The target is a DUF5085 domain-containing protein from Streptococcus, and the sequence used here may be just one domain of it. The site is a stretch of beta strand and its neighboring loops, offering backbone hydrogen bonds, exposed tyrosines and several acidic side chains.

Target sequence: MAEITYGMNQSLMMSNVLSVNYNIVGDEIEVAFQDMIQTAVAAGYTPKSNPFYSCPHIGELEDGTYNITVYLPVHEDYLGKEEIMEGTAYNSYFLVPRMAGVRVTGEEAVDFDKGIYVLTKLLLDNDLEESTPVFYISSKINDVLYTDIMVGIRAKKD

Starting minibinder, 65 residues: MRDPSDAFANGRVKFYLQMFKDKESGEYVLKVYRVGEPEPEATFRFKTAEEFKAKAKEAEAEYRR

This is the structural model for those sequences.
Amino acid sequence: MAEITYGMNQSLMMSNVLSVNYNIVGDEIEVAFQDMIQTAVAAGYTPKSNPFYSCPHIGELEDGTYNITVYLPVHEDYLGKEEIMEGTAYNSYFLVPRMAGVRVTGEEAVDFDKGIYVLTKLLLDNDLEESTPVFYISSKINDVLYTDIMVGIRAKKD
Amino acid sequence: MRDPSDAFANGRVKFYLQMFKDKESGEYVLKVYRVGEPEPEATFRFKTAEEFKAKAKEAEAEYRR
Repeated sequence: MAEITYGMNQSLMMSNVLSVNYNIVGDEIEVAFQDMIQTAVAAGYTPKSNPFYSCPHIGELEDGTYNITVYLPVHEDYLGKEEIMEGTAYNSYFLVPRMAGVRVTGEEAVDFDKGIYVLTKLLLDNDLEESTPVFYISSKINDVLYTDIMVGIRAKKD
Repeated sequence: MRDPSDAFANGRVKFYLQMFKDKESGEYVLKVYRVGEPEPEATFRFKTAEEFKAKAKEAEAEYRR
């Protein structure tokens, strides 16, 4: 049961977001998520929702690794802990005001590639270009895992 | 598929803050962004955590609300 939906009136707007940049190999996303959660909890934060990540459109580096950013929404305002700030950024509001996005099912690279293809075509057909890295946001609805693949957009320059 | 804050949905938020420690310089950085602008409105750098924490509290009171 695979269904792709898309939209042009998308945004990311949330308060109190921690982020960390990781270099990972392949399927290490869940390891990065757990590390992010454990670090935040150790510093006294309470996660508000599941972590998500972003990756440059062409994300794989020459050595087979990926440079990603993991984001974790938390309940607390800035806590003033220097050790978490070492490699962690805090945003009081995380905002990407204008985005295009597609929703995919499935967890395989081919499923994400289909979503990326649709998203890329959507931008091209509308004379838009990317203004941010690509975001991957998973959610579970009625026991079905969905991933929203989203990117900030802007009008192409003449 | 988003969790927008009510303040953003109502257009009340004018600014947001980003805080981090610069690995190269070792300085603490606080950036202020105006909503909708790609470049920071202001950037503050501090060598000490104490100065940074003081500014962070001031900025939270001034810009976050």

Every structure and every effect on binding described here comes from computation rather than experiment. Each trial changes the binder and is compared with the current lead, the best design so far. At first that is the starting design, which the model cannot place reliably on the target.

Trial 1 combines L17S in the binder's first strand with E60N and R64N in its second helix, and predicted binding is weaker. A hydrophobic side chain and two charged ones become small and polar. The binder's placement stays uncertain, so no contact explains the loss.

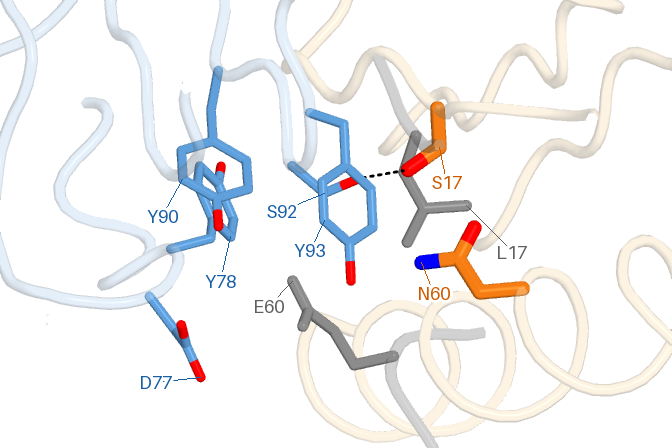
L17S and E60N near target Asp77, Tyr78 and Tyr90, with old side chains gray, new ones orange and target residues blue. The close-ups each come from a single predicted structure, whose polar contacts are dashed; only those that persist from model to model count as bonds in the text.

Trial 2, P4F, is predicted to be harmless. An aromatic ring replaces proline in the first helix but finds no dependable partner on the target.

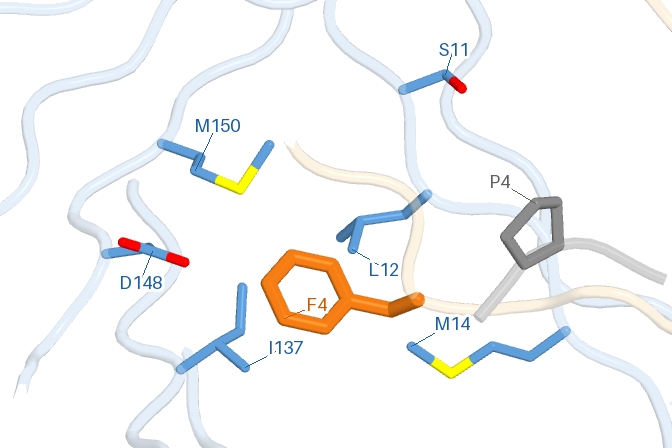
P4F near target Leu12, Met14 and Ile137, with the old binder overlaid on the new pose.

With F15Y in trial 3, computed binding hardly moves. The change adds only a hydroxyl to a ring in the first strand, and docking remains unresolved.

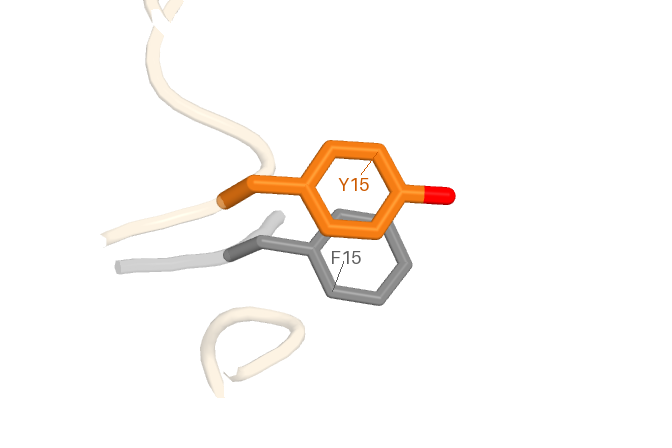
F15Y, with no target residue close enough to draw.

Trial 4 pairs V13I with V35N and comes out about level in the prediction. One loop valine grows and the other turns polar, without fixing the binder in place.

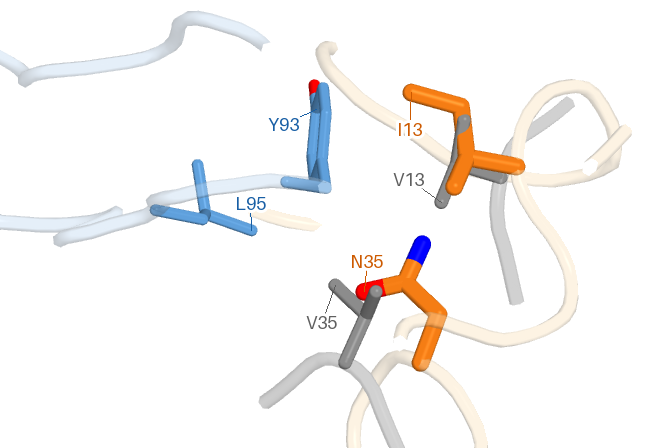
V13I and V35N near target Tyr93 and Leu95.

F8Y and Q18N, in trial 5, leave predicted binding much as it was. Both are conservative, adding a hydroxyl in the first helix and shortening an amide side chain in the first strand.

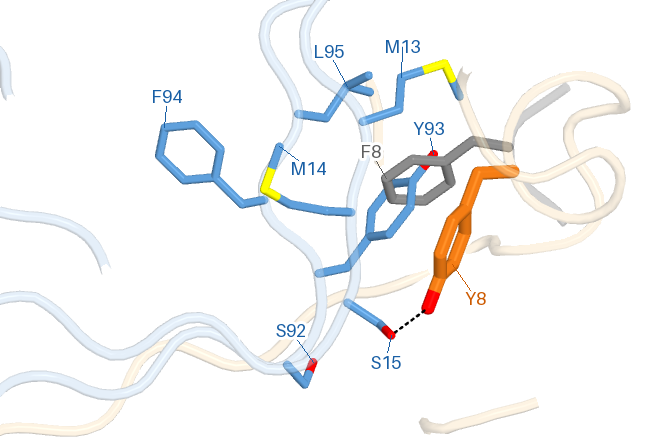
F8Y near target Met13, Tyr93 and Leu95.

Trial 6 makes F8T, A49E and E60D, with little expected effect on affinity. The first helix loses a ring and the second gains a negative charge, but there are still no reliable contacts to compare.

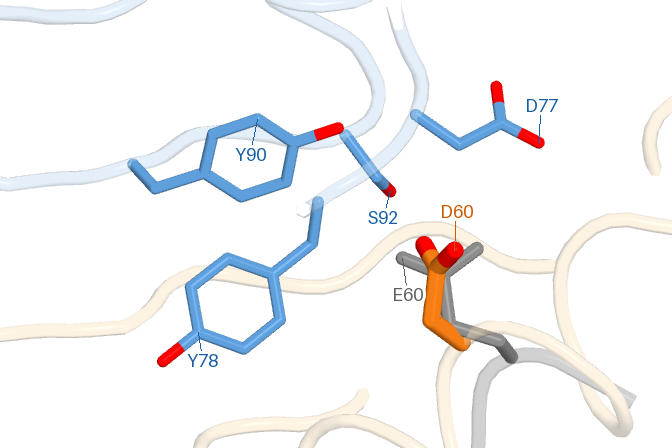
E60D near target Asp77, Tyr78 and Tyr90.

In trial 7, F8M with F52L is predicted to be harmless. Each helix trades an aromatic side chain for a more flexible hydrophobic one, and the pose stays unsettled.

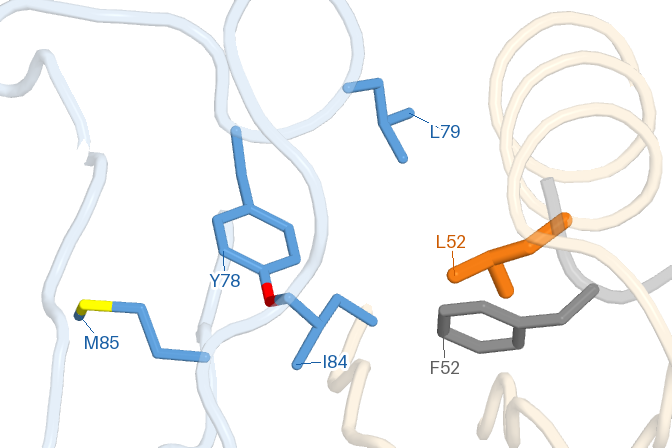
F52L near target Tyr78, Leu79 and Met85.

Trial 8 brings Y16F, Q18I and F20L, and computed binding goes down. The first strand loses a hydroxyl and an amide. Those polar groups may be useful, though no trustworthy pose supports that inference.

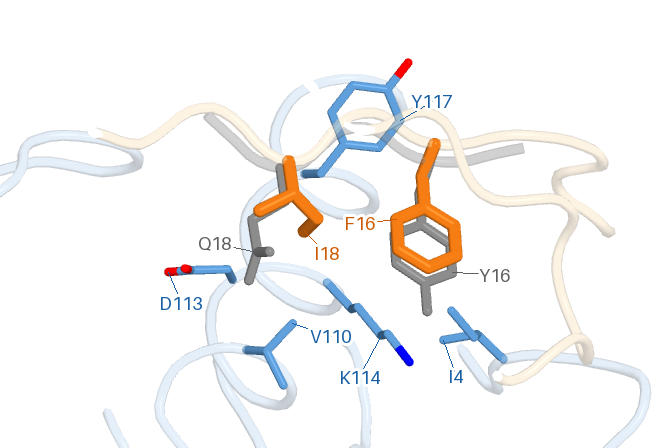
Q18I and Y16F near target Asp113, Lys114 and Tyr117, with the old binder overlaid on the new pose.

The combination of F8L, L17N and Q18L in trial 9 comes out behind in the prediction. Neighboring strand positions swap polar and hydrophobic character, which might disturb the binder's fold, but the cause is unresolved.

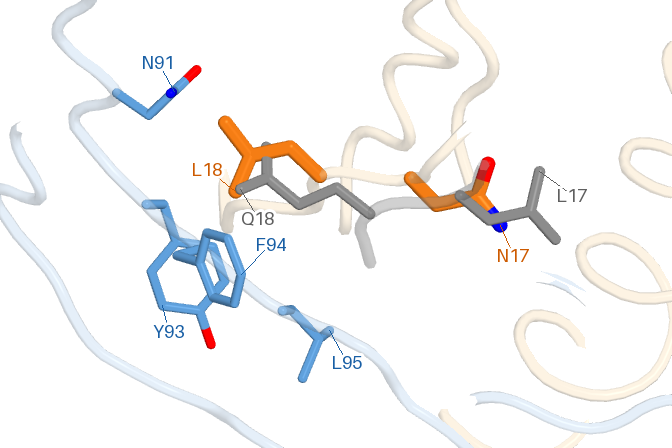
Q18L and L17N near target Asn91, Tyr93 and Phe94, with the old binder overlaid on the new pose.

Trial 10 tries M1N, P4I and F15M, and predicted binding is essentially unchanged. Reworking the N-terminus, first helix and first strand yields no definite interface.

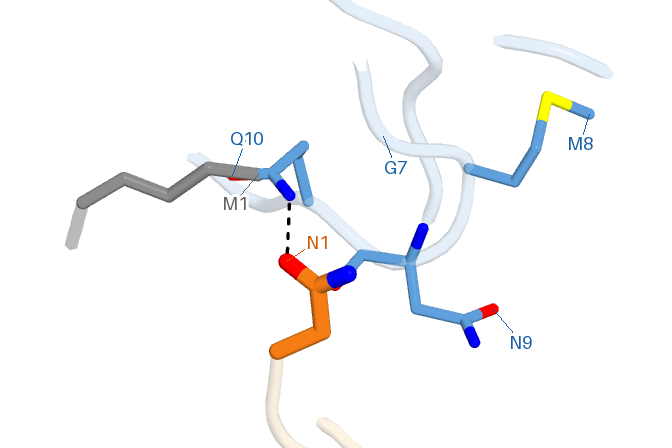
M1N near target Met8, Asn9 and Gln10, with the old binder overlaid on the new pose.

R2P and F20Y, in trial 11, make little difference to computed binding. The N-terminal loop loses a charge and the first strand gains a hydroxyl, with placement still uncertain.

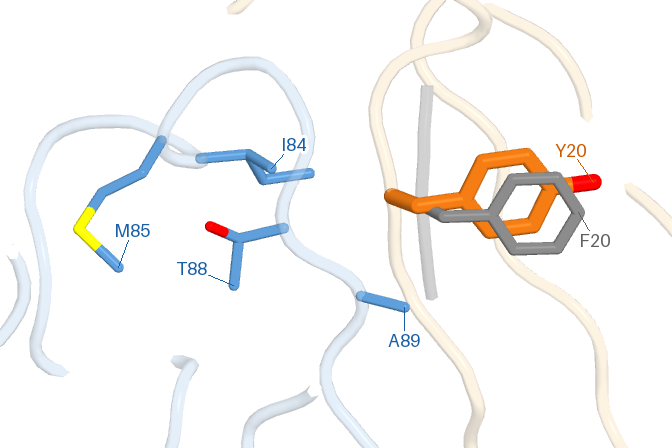
F20Y near target Met85, Thr88 and Ala89.

Trial 12 joins Y16D, Q18Y and R64S and is expected to reduce affinity. The first strand gains an acid and a bulky ring, while the second helix loses a positive charge. That might suit an acidic site poorly, but no dependable contacts confirm it.

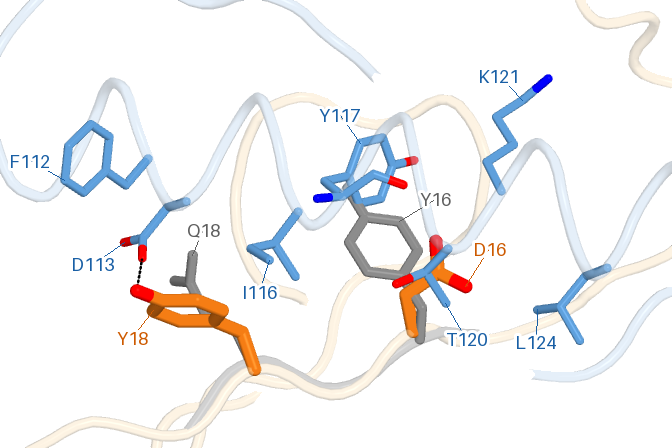
Q18Y and Y16D near target Asp113, Tyr117 and Lys121, with the old binder overlaid on the new pose.

Trial 13 tests E60D alone, and it is predicted to be harmless. The side chain shortens and keeps its charge. Nothing has been carried forward so far, so the starting design is still the current lead.

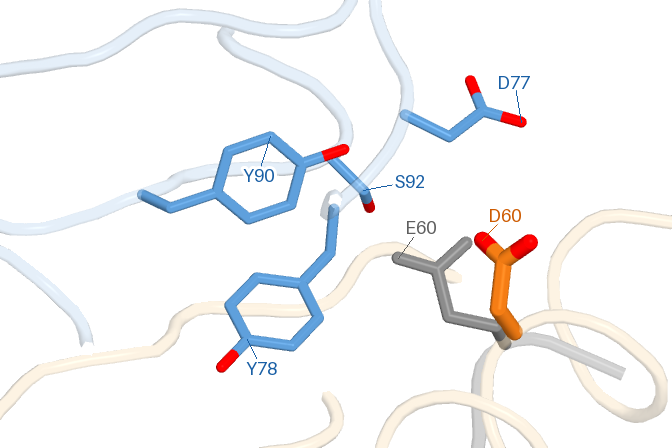
E60D near target Asp77, Tyr78 and Tyr90.

Trial 14 combines S5F and Y16N, and predicted binding is far stronger. The binder now has a defined pose. Its Asn16, in the first strand, hydrogen-bonds to target Asn91 and to the backbone of target Ser92 and Tyr93, while resting against Asn91 and Tyr93. Its Phe5, in the first helix, makes no consistent contact.

Asparagine is short and can both donate and accept hydrogen bonds, so it plausibly fits against the target's backbone where tyrosine is too bulky. Phenylalanine and aspartate, tried here earlier alongside other changes, cannot offer that pairing of donor and acceptor. The contacts point toward Y16N, although neither change is tested alone. Both enter the current lead.

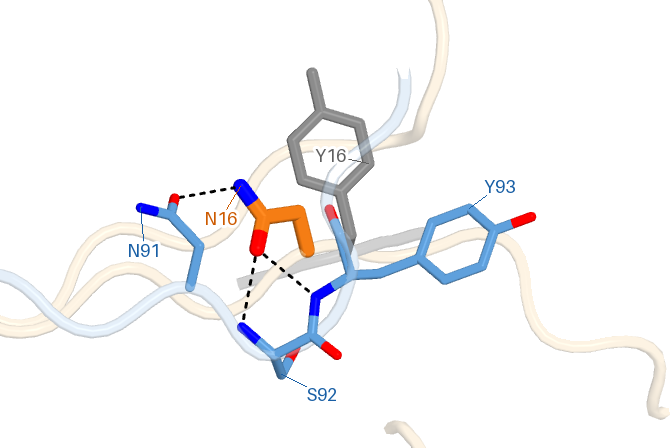
Y16N near target Asn91, Ser92 and Tyr93.

Trial 15, M19Y, is predicted to be helpful. Binder Met19 already lies against target Tyr78 and Tyr90 and forms a backbone hydrogen bond with Tyr90, as paired strands do. Tyr19 keeps exactly these partners, so the contacts alone do not explain the gain. A rigid ring with a polar tip may fit against the two tyrosines better than flexible methionine. The change is carried forward.

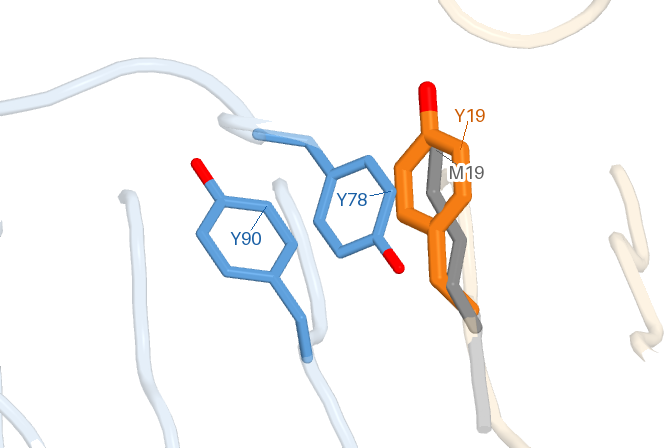
M19Y near target Tyr78 and Tyr90.

With F5R, F8Y and V35L in trial 16, computed binding goes up. In the current lead, binder Phe5 has come to rest on target Leu95 and Pro97, whereas Arg5 has no lasting contact. Binder Phe8 touches target Tyr93 and Leu95, and Tyr8 retains only Leu95. In the binder's loop, Val35 touches just Tyr93, while the longer Leu35 reaches both Tyr93 and Leu95.

Leucine may therefore take over some of the hydrophobic patch that the helix gives up. The gain belongs to the three changes together, however, and all are kept.

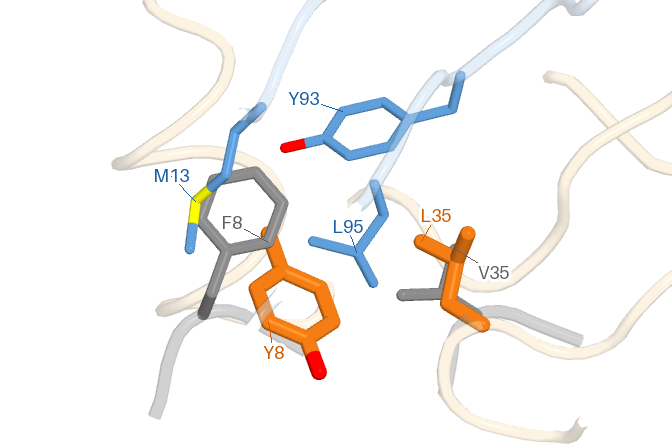
F8Y and V35L near target Met13, Tyr93 and Leu95, with the old binder overlaid on the new pose.

Trial 17 pairs Y19F with E60R and comes out far behind in the prediction. Binder Phe19 preserves the contacts with target Tyr78 and Tyr90. Binder Glu60 sits close to the like charge of target Asp77, and Arg60 turns that into a salt bridge, while binder Leu17 gains packing against target Ser92. There are losses elsewhere, though. Binder Arg64 gives up its hydrogen bond to target Asn16 and its packing against Asp77, and binder Ala49 parts from target Glu82.

Arg60 may crowd Arg64, one helical turn away, or the hydroxyl of Tyr19 may matter more than its contacts suggest. The trial cannot separate these explanations, but it shows why a new salt bridge must be judged along with its surroundings. Neither change is kept.

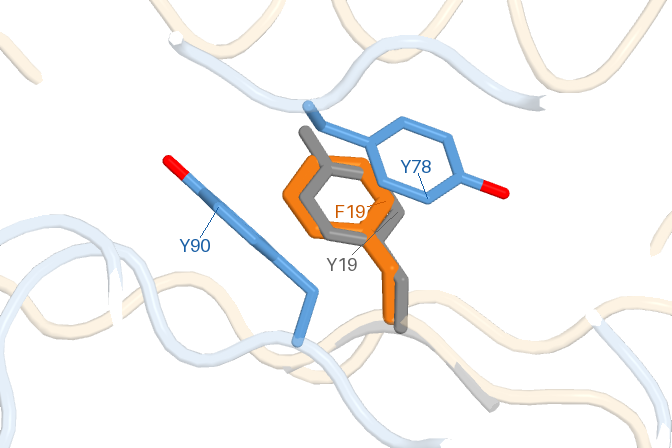
Y19F near target Tyr78 and Tyr90.

The best design overall is the one from trial 16, which differs from the start by S5R, F8Y, Y16N, M19Y and V35L. Its predicted binding is far stronger, and its interface is modelled with confidence.

Final sequence: MRDPRDAYANGRVKFNLQYFKDKESGEYVLKVYRLGEPEPEATFRFKTAEEFKAKAKEAEAEYRR

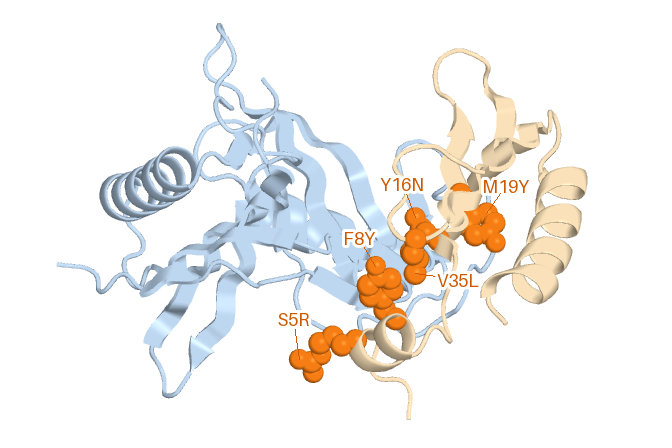
The whole final complex, with the target pale blue, the binder pale orange and side chains that differ from the start as orange spheres.

For this target, the predictions favor a binder strand that pairs with the target's own, through backbone hydrogen bonds from binder Leu17 to target Ser92 and from binder Tyr19 to target Tyr90. Along that strand they favor a small amide at position 16, in a design where binder Gln18 also hydrogen-bonds to target Asn91, and tyrosine at position 19 against target Tyr78 and Tyr90.

Hydrophobic and aromatic side chains cover both flanks. Binder Tyr8, Val13 and Leu35 share the patch formed by target Tyr93 and Leu95, while binder Tyr28, Phe52 and Ala56 share target Tyr78 and Met85. Positive charges meet the acidic loops, with binder Lys21 bridging to target Glu86 and binder Arg64 to target Asp77. Most of these residues come from the starting design, so their support is the modelled interface rather than an isolated gain.

The predictions disfavor combinations that make the strand's polar positions hydrophobic, put an acid at position 16, replace Leu17 with a polar residue or remove Arg64, although that evidence comes from uncertain poses. They weigh most heavily against removing the hydroxyl of Tyr19 while adding a second arginine at position 60.